User: What surface does this antibody Fv cover on the malonate decarboxylase acyl carrier protein of Pseudomonas fluorescens?

Target: METLSFEFPAGQPGRGRALVGCVGSGDLEVLLEPGQPGKLSIQVQTSVNGSASRWQHLFERLFDGQTPPALLIDIHDFGATPGVVRLRLEQGFEEIGHD

Starting Fv: VH: QVQLVQSGAEVKKPGASVKVSCKGSGYNFARYFMHWVRQAPGQRLEWIGEILPRRGRIKYNQKFKGRVTLTVDISASTAYMELSSLRSEDTAVYYCARFDLTYRGSYEDIWGQGTLVTVSS VL: DVVMTQSPLSLPVTPGEPASISCRSSQSLLKSKGYYALNWYLQKPGQSPQLLIYGASNRASGVPDRFSGSGSGTDFTLKISRVEAEDVGVYYCMQALELPYTFGQGTKVEIK

Folding the sequences together gives this model.
């Protein structure tokens, strides 16, 4: 397992907590909690080594042209495809990501 | 078939500690938050804290700051709540519960049967 | 902490009649679009609490359709369209938005 960290500019904190997805091959589990205003912090624990640039590019595209809510996001990944990652993050933002 | 079974009633003196156990069965114990809630006689329910066993992520009600410790034994599918420096106002029924407060949608609330803790001189 | 206030605290009812319980929070319980982090529980005598309503208006599995929840923002209502003898107990609202999660005082429903 490799641990990666990412930060992005953000708006106001989200409200409440969300736990989406599941621990299993080809999926990920995402825990979302309110963060400090202005900052989105993402920690990825992944079974896929050497994937830091792939995660960075995925997040950059996901947040392109957007101001996400300020959150602490803790991802446990077990080889999820980019599409599954996007799905789980979008589910999480829908639950608590509103300004 | 999903069950939470708690340890038996306890009688304690002020200043002592109590450790209540909660054994889960019929589900993947490590994947769900375990919550602890208490109810003093004639009083409202009071949330104590939560633990997510797989991540070891813990949150406490600040009211119990420094007196409560939540732990788990994943191999035994058992959660523990230890409350120290007991006072007479800690006399209550203590519940463990699995409920999904972090995700919108339909889910099952599962509550343990409760554990009466009596603190008396 | 978010303060939850229930009204009434005691509700004697005649079987077959409707009942209504109010719950007010000290701040909005809006978690996301259309979802309010407000649950209702029934604690029957000698039993653990059981979930009736989640997200202000969604009935939990196995809960009869005579129970309904409504409300938004800071004001929420639980209604029982026709009270039955098995509905006696204490009803609690709970907010599940911000830590610590907090409960109302309870409304004791009893048959008169």
């Amino acid at each position: 397992m490799e641990t990666l960290s990412f930060e992005f500019p953000a708006g106001q904190p989200g409200r409440g907590r969300a736990l989406v997805g599941c621990v299993g091959s080809g999926d990920l589990e995402v825990l979302l909690e309110p963060g400090q205003p202005g900052k989105l912090s993402i920690q990825v624990q992944t079974s896929v080594n050497g994937s830091a640039s792939r995660w960075q590019h995925l997040f950059e595209r996901l947040f392109d042209g957007q101001t996400p809510p300020a959150l602490l996001i803790d991802i446990h990944d077990f080889g999820a495809t980019p599409g599954v990652v996007r799905l789980r993050l979008e589910q999480g933002f829908e639950e608590i990501g509103h300004d | 078939q999903v069950q939470l079974v708690q340890s038996g009633a306890e009688v304690k003196k002020p200043g002592a500690s109590v450790k209540v156990s909660c054994k889960g069965s019929g589900y993947n114990f490590a994947r769900y938050f375990m919550h602890w809630v208490r109810q003093a006689p004639g009083q409202r329910l009071e949330w104590i804290g939560e633990i997510l066993p797989r991540r070891g992520r813990i949150k406490y009600n600040q009211k119990f700051k420094g007196r409560v410790t939540l732990t788990v034994d994943i191999s035994a599918s058992t959660a523990y709540m230890e409350l120290s420096s007991l006072r007479s106002e800690d006399t209550a029924v203590y519940y463990c519960a699995r409920f999904d407060l972090t995700y919108r949608g339909s889910y099952e609330d599962i509550w343990g049967q409760g554990t009466l803790v009596t603190v008396s001189s | 902490d978010v303060v939850m206030t229930q009204s009434p605290l005691s509700l004697p009812v005649t079987p077959g009649e409707p009942a209504s319980i109010s719950c007010r929070s000290s701040q909005s319980l809006l978690k996301s679009k259309g979802y309010y982090a407000l649950n209702w529980y029934l604690q029957k005598p000698g039993q653990s609490p059981q979930l009736l309503i989640y997200g202000a208006s969604n009935r939990a599995s196995g809960v009869p359709d005579r129970f309904s929840g409504s409300g938004s923002g800071t004001d929420f209502t639980l209604k029982i369209s026709r009270v039955e003898a098995e509905d006696v107990g204490v009803y609690y609202c709970m907010q599940a938005l911000e830590l610590p999660y907090t409960f109302g005082q309870g409304t004791k429903v009893e048959i008169k």

Reply: It covers strands bearing acidic and hydrophobic side chains, an arginine-bearing loop and the acidic end of a helix. All structures here are predicted, and the binding verdicts are computed from them, not measured. Numbering is sequential along each chain. The starting Fv is the baseline until a better candidate replaces it.

User: What about heavy Leu101 to Gln and Thr102 to Ile? Leu101 grazes target Arg17, while Thr102 rests on target Arg17 and Ala18.

Reply: The pair is predicted to be neutral. Gln101 makes no steady contact, while Ile102 adds packing and a backbone hydrogen bond with target Leu19. Packing lost elsewhere may offset this.

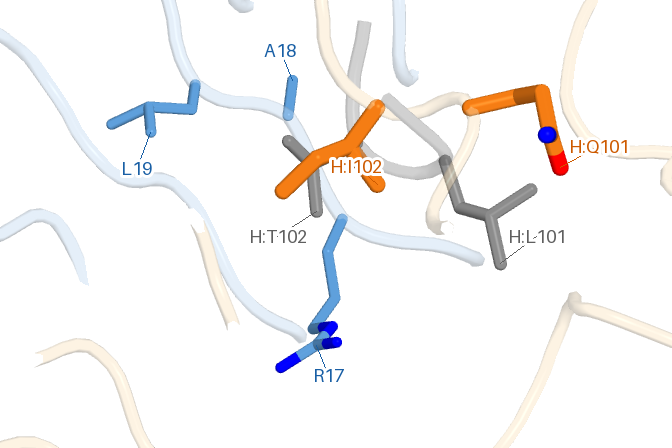
Heavy Leu101 to Gln and Thr102 to Ile, old side chains gray and new orange, with target Arg17, Ala18 and Leu19 in blue. The close-ups each come from a single predicted structure, whose polar contacts are dashed; a bond that most other predictions lack is treated as absent in the text.

User: Take heavy Arg55 to Tyr and Thr102 to Val, plus light Ser32 to Val. Arg55 forms salt bridges with target Glu29 and Asp74, and Ser32 touches target Glu95.

Reply: Computed binding goes down sharply, and no reliable pose emerges. Removing a positive charge from the acidic strands may contribute, but the mutations cannot be separated.

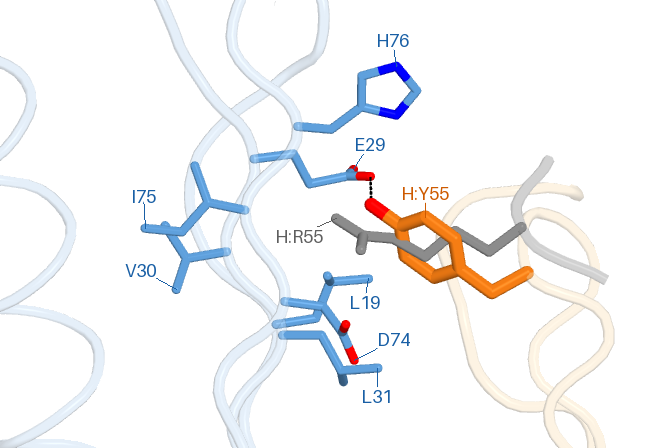
Heavy Arg55 to Tyr, with target Glu29, Leu31, Asp74 and His76.

User: And heavy Tyr103 to Pro with Arg104 to Ala? Both original residues lie against target Glu95, the arginine forming a salt bridge.

Reply: This is a far poorer predicted binder, with an uncertain placement. Proline restricts the backbone and may distort heavy CDR3, which could matter more than the lost charge.

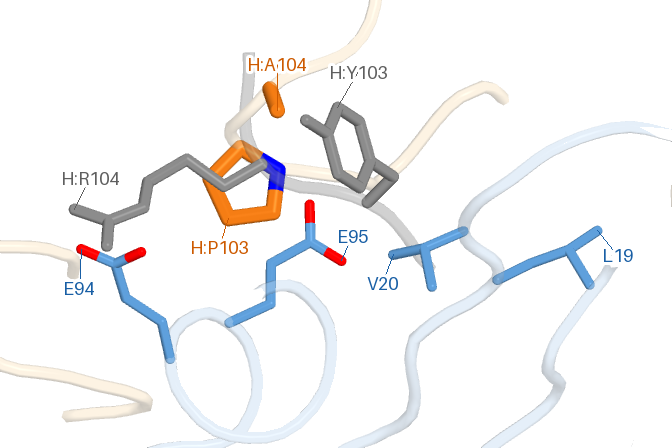
Heavy Tyr103 to Pro and Arg104 to Ala, with target Leu19, Glu94 and Glu95.

User: How about heavy Arg54 to Tyr and light Lys31 to Tyr? Arg54 contacts target Val23, Glu29 and His76. Lys31 touches target Gly16 and hydrogen-bonds to the target Arg17 backbone.

Reply: The calculation strongly disfavors them and gives no dependable pose. Either ring may fit poorly where a flexible, charged side chain sits.

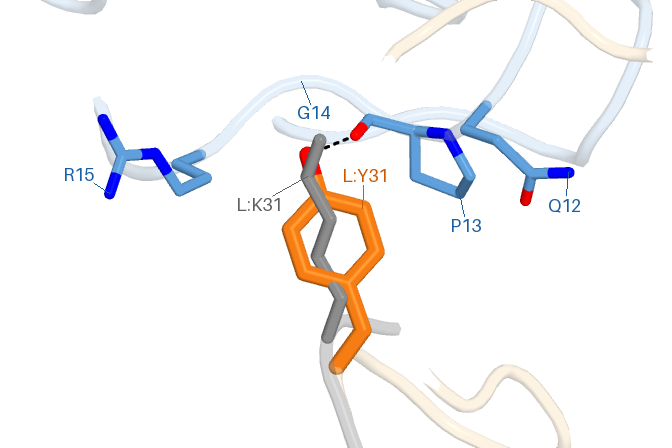
Light Lys31 to Tyr, with target Gln12 through Arg15 and the old binder overlaid on the new pose.

User: What of heavy Glu50 to Arg and Tyr103 to Phe? Glu50 forms a salt bridge with target Arg17, and Tyr103 meets target Glu95.

Reply: This candidate is predicted to bind much worse. Its contacts are uncertain, but putting arginine opposite target Arg17 plausibly turns attraction into repulsion.

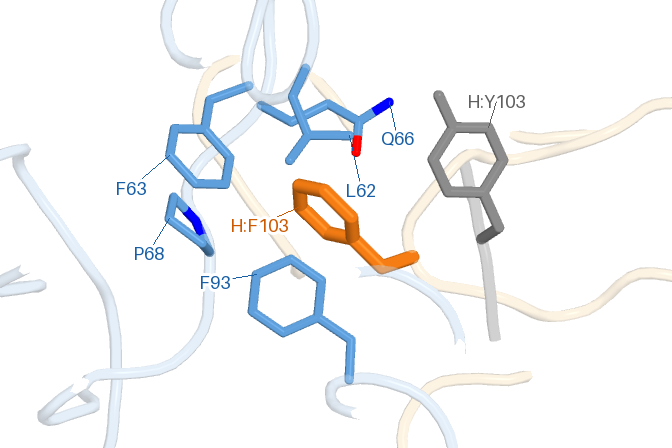
Heavy Tyr103 to Phe, with target Leu62, Phe63 and Phe93 and the old binder overlaid on the new pose.

User: Consider heavy Arg55 to Ser and Arg104 to Asn, with light Ser32 to Tyr. Arg55 engages the acidic strands, and the others touch target Glu95.

Reply: Computed binding stays about level. Ser55 loses the strand contacts, Asn104 hydrogen-bonds to target Glu95, and Tyr32 lies against target Glu94, Glu95 and Gly97. Gains at the helix may compensate for losses at the strands.

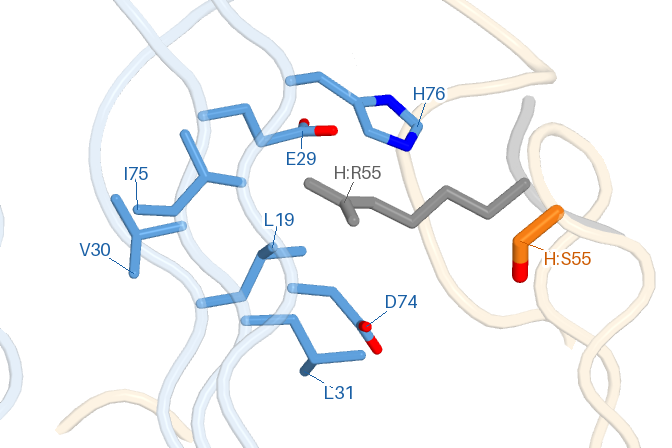
Heavy Arg55 to Ser, with target Glu29, Leu31, Asp74 and His76.

User: What about heavy Tyr103 to Ser and Gly105 to Lys? Tyr103 rests on target Glu95, while Gly105 has no stable contact.

Reply: Computed binding goes up, making this the baseline. Both new residues only graze target Glu95, whose backbone gains a hydrogen bond from light Ser32. Less bulk or more positive charge may suit the acidic helix, though neither mutation is isolated.

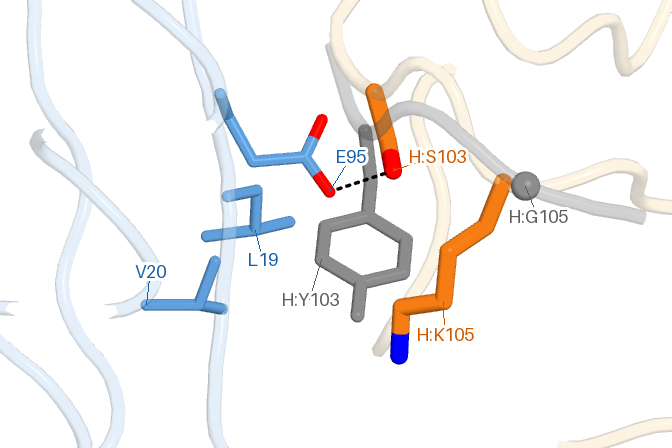
Heavy Tyr103 to Ser and Gly105 to Lys, with target Leu19, Val20 and Glu95.

User: And heavy Arg55 to His with light Gln27 to Asp? Arg55 pairs with target Glu29 and Asp74, and Gln27 hydrogen-bonds to target Arg15.

Reply: Together they are predicted to be deleterious. Asp27 gains a salt bridge to target Arg15, but His55 merely touches target Asp74. The new charge pair apparently cannot make up for those lost.

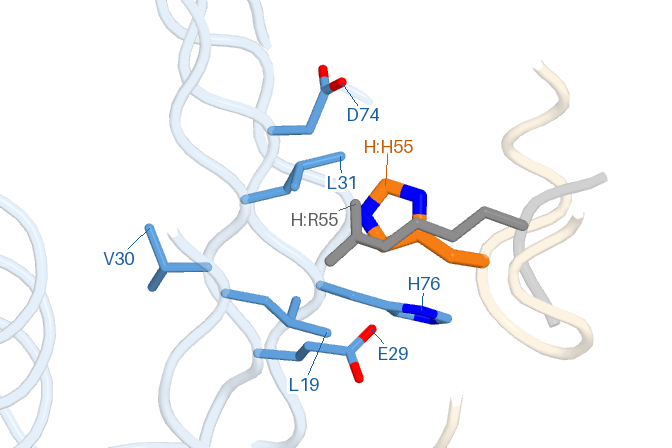
Heavy Arg55 to His, with target Glu29, Asp74 and His76.

User: How do heavy Arg104 to His and light Ser28 to Tyr fare? The old residues hydrogen-bond through their backbones to target Glu95 and Arg15, respectively.

Reply: Predicted binding hardly moves. His104 bonds to the target Glu95 backbone, and Tyr28 keeps the bond to target Arg15, probably because it needs no particular side chain.

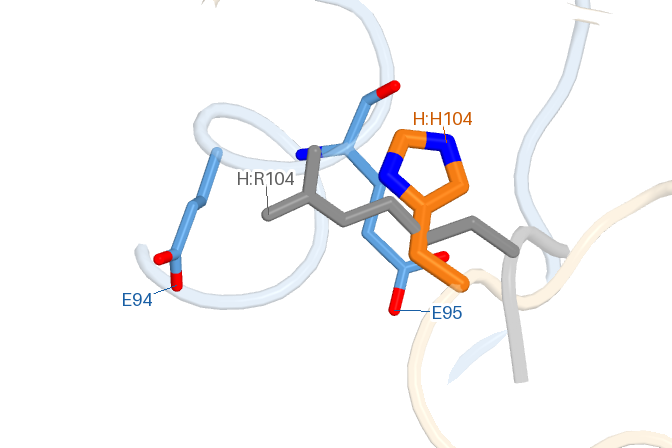
Heavy Arg104 to His, with target Glu94 and Glu95.

User: Take heavy Arg31 to Ile, with light Leu30 to Val and Lys31 to His. Heavy Arg31 bonds to target Gly21 and Glu29, Leu30 grazes target Arg15, and Lys31 holds the target Arg17 backbone.

Reply: The result is a poorer predicted binder. The pose shifts: Ile31 meets target Leu19, Val30 brushes target Gln12, and His31 bonds to the target backbone from Pro13 to Arg15. Losing the basic anchors may let the antibody slide.

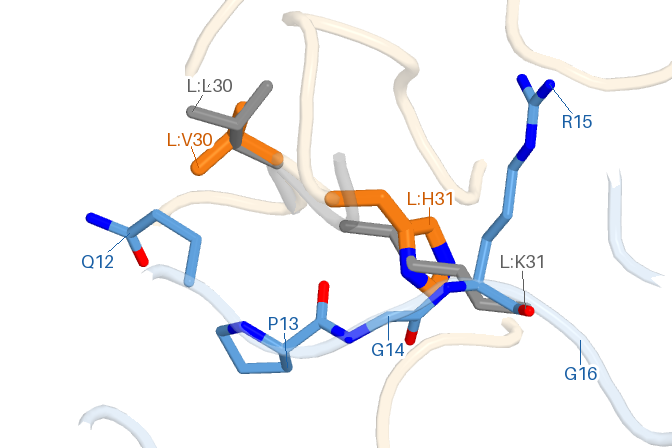
Light Leu30 to Val and Lys31 to His, with target Gln12 through Gly16 and the old binder overlaid on the new pose.

User: What of heavy Thr102 to Val and Arg104 to His, plus light Leu30 to Gln? Thr102 touches target Arg17 and Ala18, Arg104 meets target Glu95, and Leu30 skims target Arg15.

Reply: The calculation shows no real preference. Val102, shaped like threonine, keeps the same packing, His104 stays on target Glu95, and Gln30's backbone bonds to target Arg15. Light Ser32 loses its hydrogen bond, perhaps cancelling that gain.

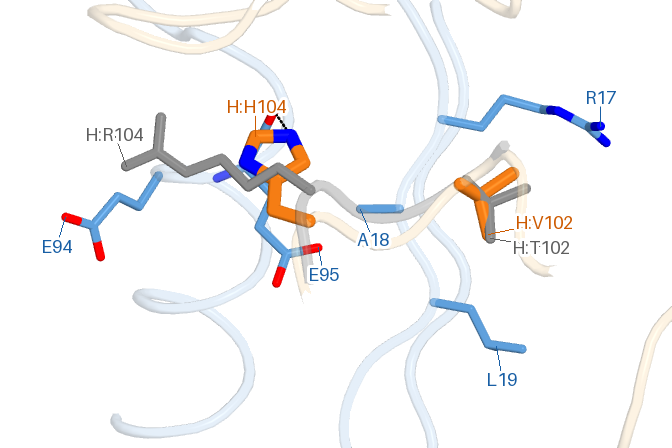
Heavy Thr102 to Val and Arg104 to His, with target Arg17, Ala18 and Glu95.

User: Consider heavy Arg54 to His, with light Leu30 to Thr and Ser32 to Gln. Arg54 contacts target Val23, Glu29 and His76, Leu30 grazes target Arg15, and Ser32 bonds to target Glu95.

Reply: These are predicted to be neutral. His54 retains only target Val23, Thr30's backbone bonds to target Arg15, and Gln32 bonds to the target backbone at Glu94 and Ile96. New hydrogen bonds may balance lost salt bridges.

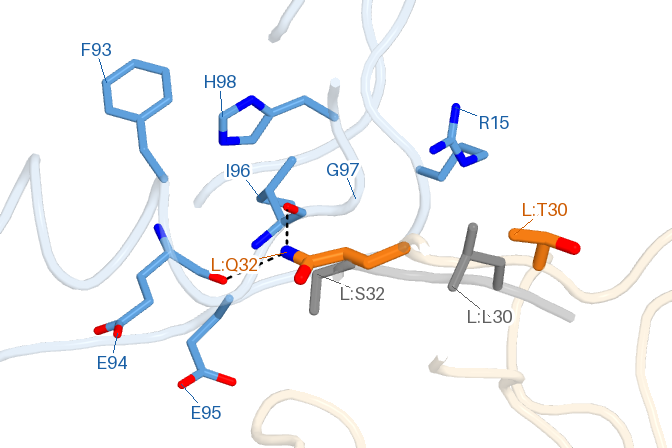
Light Leu30 to Thr and Ser32 to Gln, with target Arg15, Glu94 and Ile96.

User: How about heavy Arg54 to Ser, Thr102 to His and Ser103 to Asp? Arg54 has those same strand contacts, Thr102 rests on target Arg17 and Ala18, and Ser103 brushes target Glu95.

Reply: This candidate is slightly favored by the calculation and becomes the baseline. His102 hydrogen-bonds to both backbone and side chain of target Arg17, while Ser54 and Asp103 hardly reach the target. Histidine's bonds may explain the small gain, but it is not tested alone.

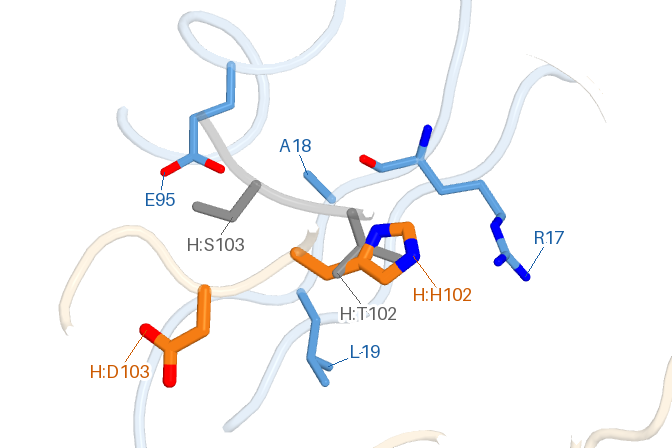
Heavy Thr102 to His and Ser103 to Asp, with target Arg17, Leu19 and Glu95.

User: And heavy Ser54 to Lys with Arg55 to Gln? Ser54 skims target Glu29 and His76, while Arg55 bridges target Glu29 and Asp74.

Reply: Computed binding goes down steeply. Lys54 lies against target Val23 and Phe78, and Gln55 hydrogen-bonds to target Glu29. Neither forms a salt bridge, so a neighboring charge apparently cannot substitute for Arg55.

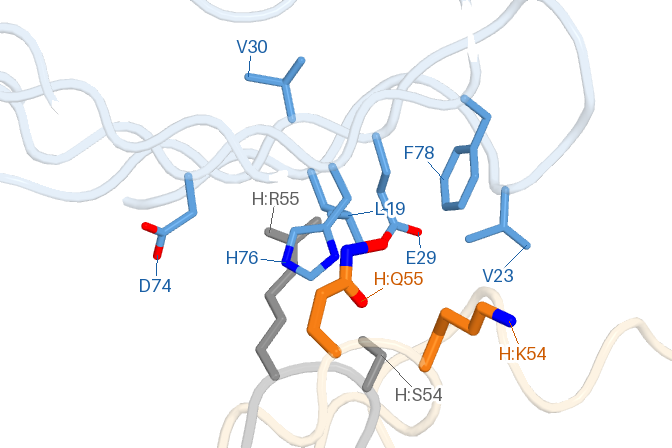
Heavy Ser54 to Lys and Arg55 to Gln, with target Val23, Glu29, Asp74 and Phe78.

User: What about heavy His102 to Phe, with light Leu30 to Gln and Lys31 to Tyr? His102 and Lys31 bond to target Arg17, and Leu30 grazes target Arg15.

Reply: They are predicted to be strongly deleterious, leaving no trustworthy pose. Phenylalanine cannot make histidine's side-chain hydrogen bonds, and replacing Lys31 may further loosen the hold on the target loop.

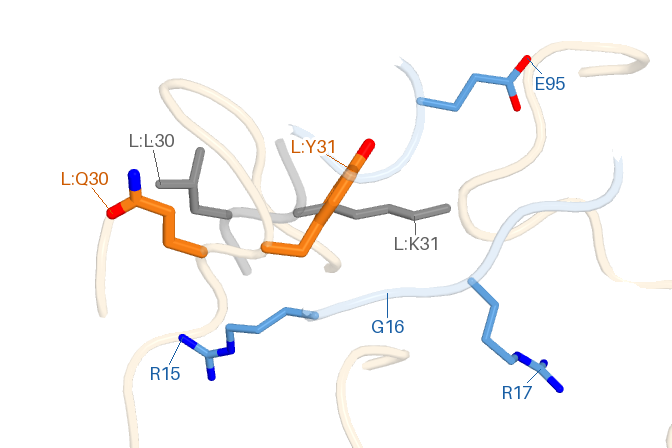
Light Leu30 to Gln and Lys31 to Tyr, with target Arg15, Gly16 and Arg17.

User: Take light Leu30 to Trp and Ser32 to Gln. Leu30 brushes target Arg15, and Ser32 bonds to the target Glu95 backbone.

Reply: The candidate is predicted to bind worse. Trp30 reaches target Arg15 and His98, and Gln32 bonds to the target Glu94 backbone, but heavy Arg31 loses target Val23 and Glu29. Accommodating tryptophan may disturb the fit across the strands.

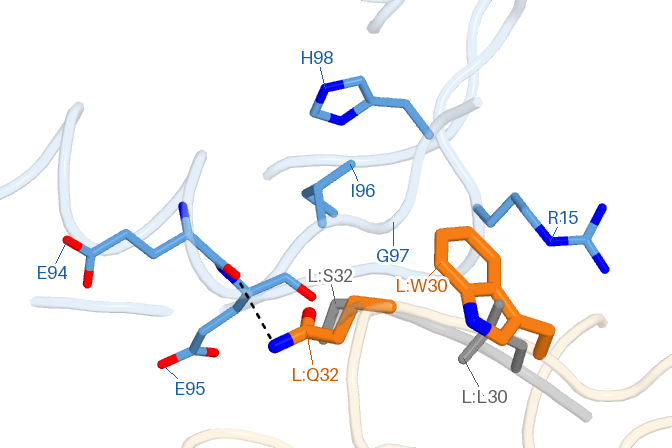
Light Leu30 to Trp and Ser32 to Gln, with target Arg15, Glu94, Glu95 and His98.

User: How do heavy Arg104 to Ala and light Glu98 to Phe fare? Arg104 now only skims target Glu94 and Glu95, while Glu98 forms a salt bridge with target Arg15.

Reply: Computed binding is essentially unchanged. Both replacements make only glancing contact. Heavy Leu101 gains packing against target Arg17 and Leu19, possibly covering for the missing salt bridge.

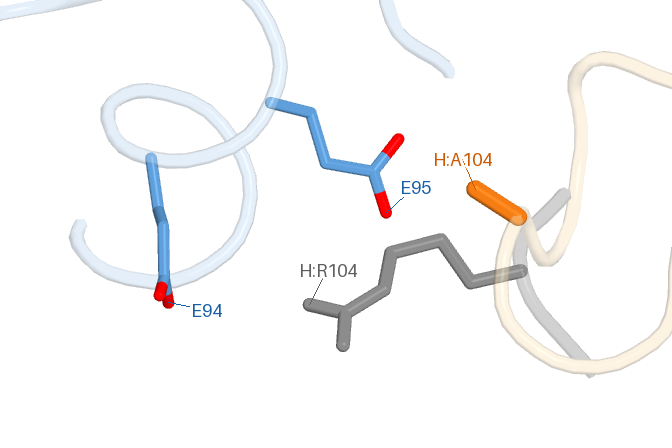
Heavy Arg104 to Ala, with target Glu94 and Glu95.

User: What of heavy Arg55 to Gln and light Lys31 to Glu? Arg55 pairs with target Glu29 and Asp74, and Lys31 bonds to the target Arg17 backbone.

Reply: This is a much poorer predicted binder, with no convincing pose. Glutamine lacks the charge for salt bridges and glutamate cannot donate lysine's hydrogen bond, so both regions probably suffer.

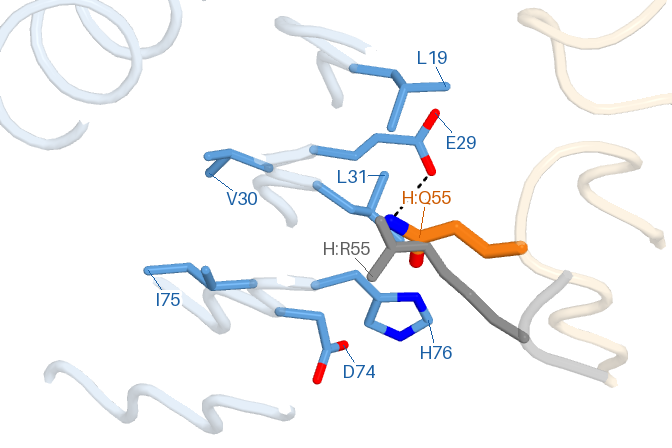
Heavy Arg55 to Gln, with target Glu29, Asp74 and His76.

User: And heavy Phe99 to Leu with Asp103 to Ser? Phe99 has no steady target contact, and Asp103 grazes target Leu19.

Reply: The pair is predicted to bind better and becomes the baseline. Leu99 just reaches target Arg17, and Ser103 brushes target Glu95, so the contacts explain little. Removing negative charge near the acidic helix or easing heavy CDR3 packing might help.

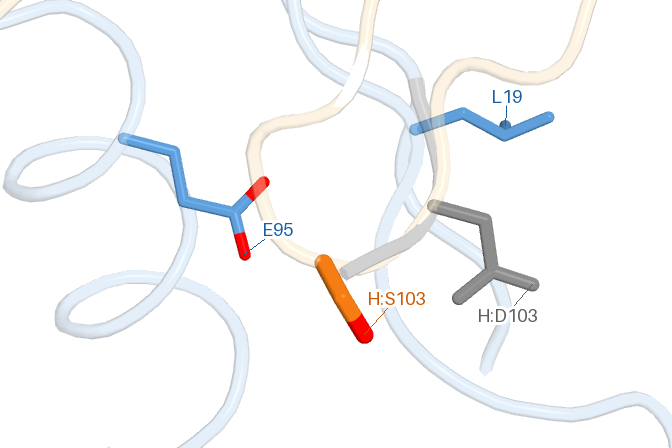
Heavy Asp103 to Ser, with target Leu19 and Glu95.

User: Which candidate is best overall?

Reply: That one, a far better predicted binder than the start. It carries heavy Arg54 to Ser, Phe99 to Leu, Thr102 to His, Tyr103 to Ser and Gly105 to Lys, with the light chain unchanged.

Final Fv: VH: QVQLVQSGAEVKKPGASVKVSCKGSGYNFARYFMHWVRQAPGQRLEWIGEILPSRGRIKYNQKFKGRVTLTVDISASTAYMELSSLRSEDTAVYYCARLDLHSRKSYEDIWGQGTLVTVSS VL: DVVMTQSPLSLPVTPGEPASISCRSSQSLLKSKGYYALNWYLQKPGQSPQLLIYGASNRASGVPDRFSGSGSGTDFTLKISRVEAEDVGVYYCMQALELPYTFGQGTKVEIK

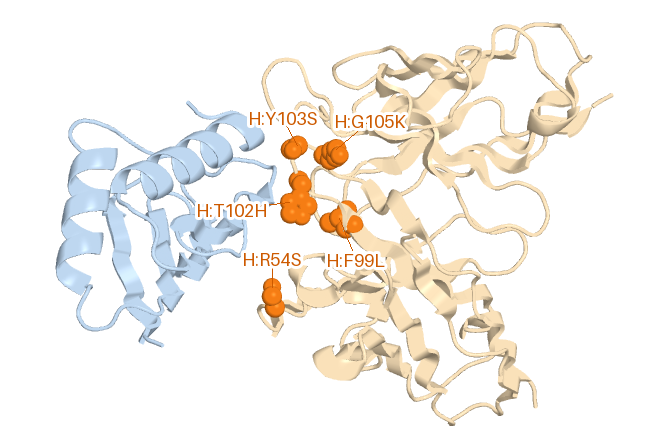
The final complex, target pale blue and binder pale orange, with side chains that differ from the start as orange spheres.

User: What does this target want from a binder?

Reply: The predictions favor matched charges around a small hydrophobic patch. On the strands, heavy Arg31 pairs with target Glu29, heavy Arg55 with target Glu29 and Asp74, and heavy Arg57 with target Glu33. Heavy Phe33 and Leu101 cover target Leu31 and Leu19. At the loop, heavy Glu50 and light Glu98 pair with target Arg17 and Arg15, while light Lys31 holds the target Arg17 backbone.

In heavy CDR3, the favored combinations include Leu99, a polar His102, a small Ser103 and a basic Lys105, although none makes a firm contact in the final model. Heavy position 104 accepts varied side chains, and heavy Arg54 and light Glu98 can be replaced in some combinations.

The predictions disfavor candidates that replace light Lys31, reverse the charge of heavy Glu50, or put proline at heavy 103 or tryptophan at light 30. Losing heavy Arg55 is tolerated only in a serine candidate with added helix contacts. Each of these mutations comes with others, so the individual warnings remain inferences.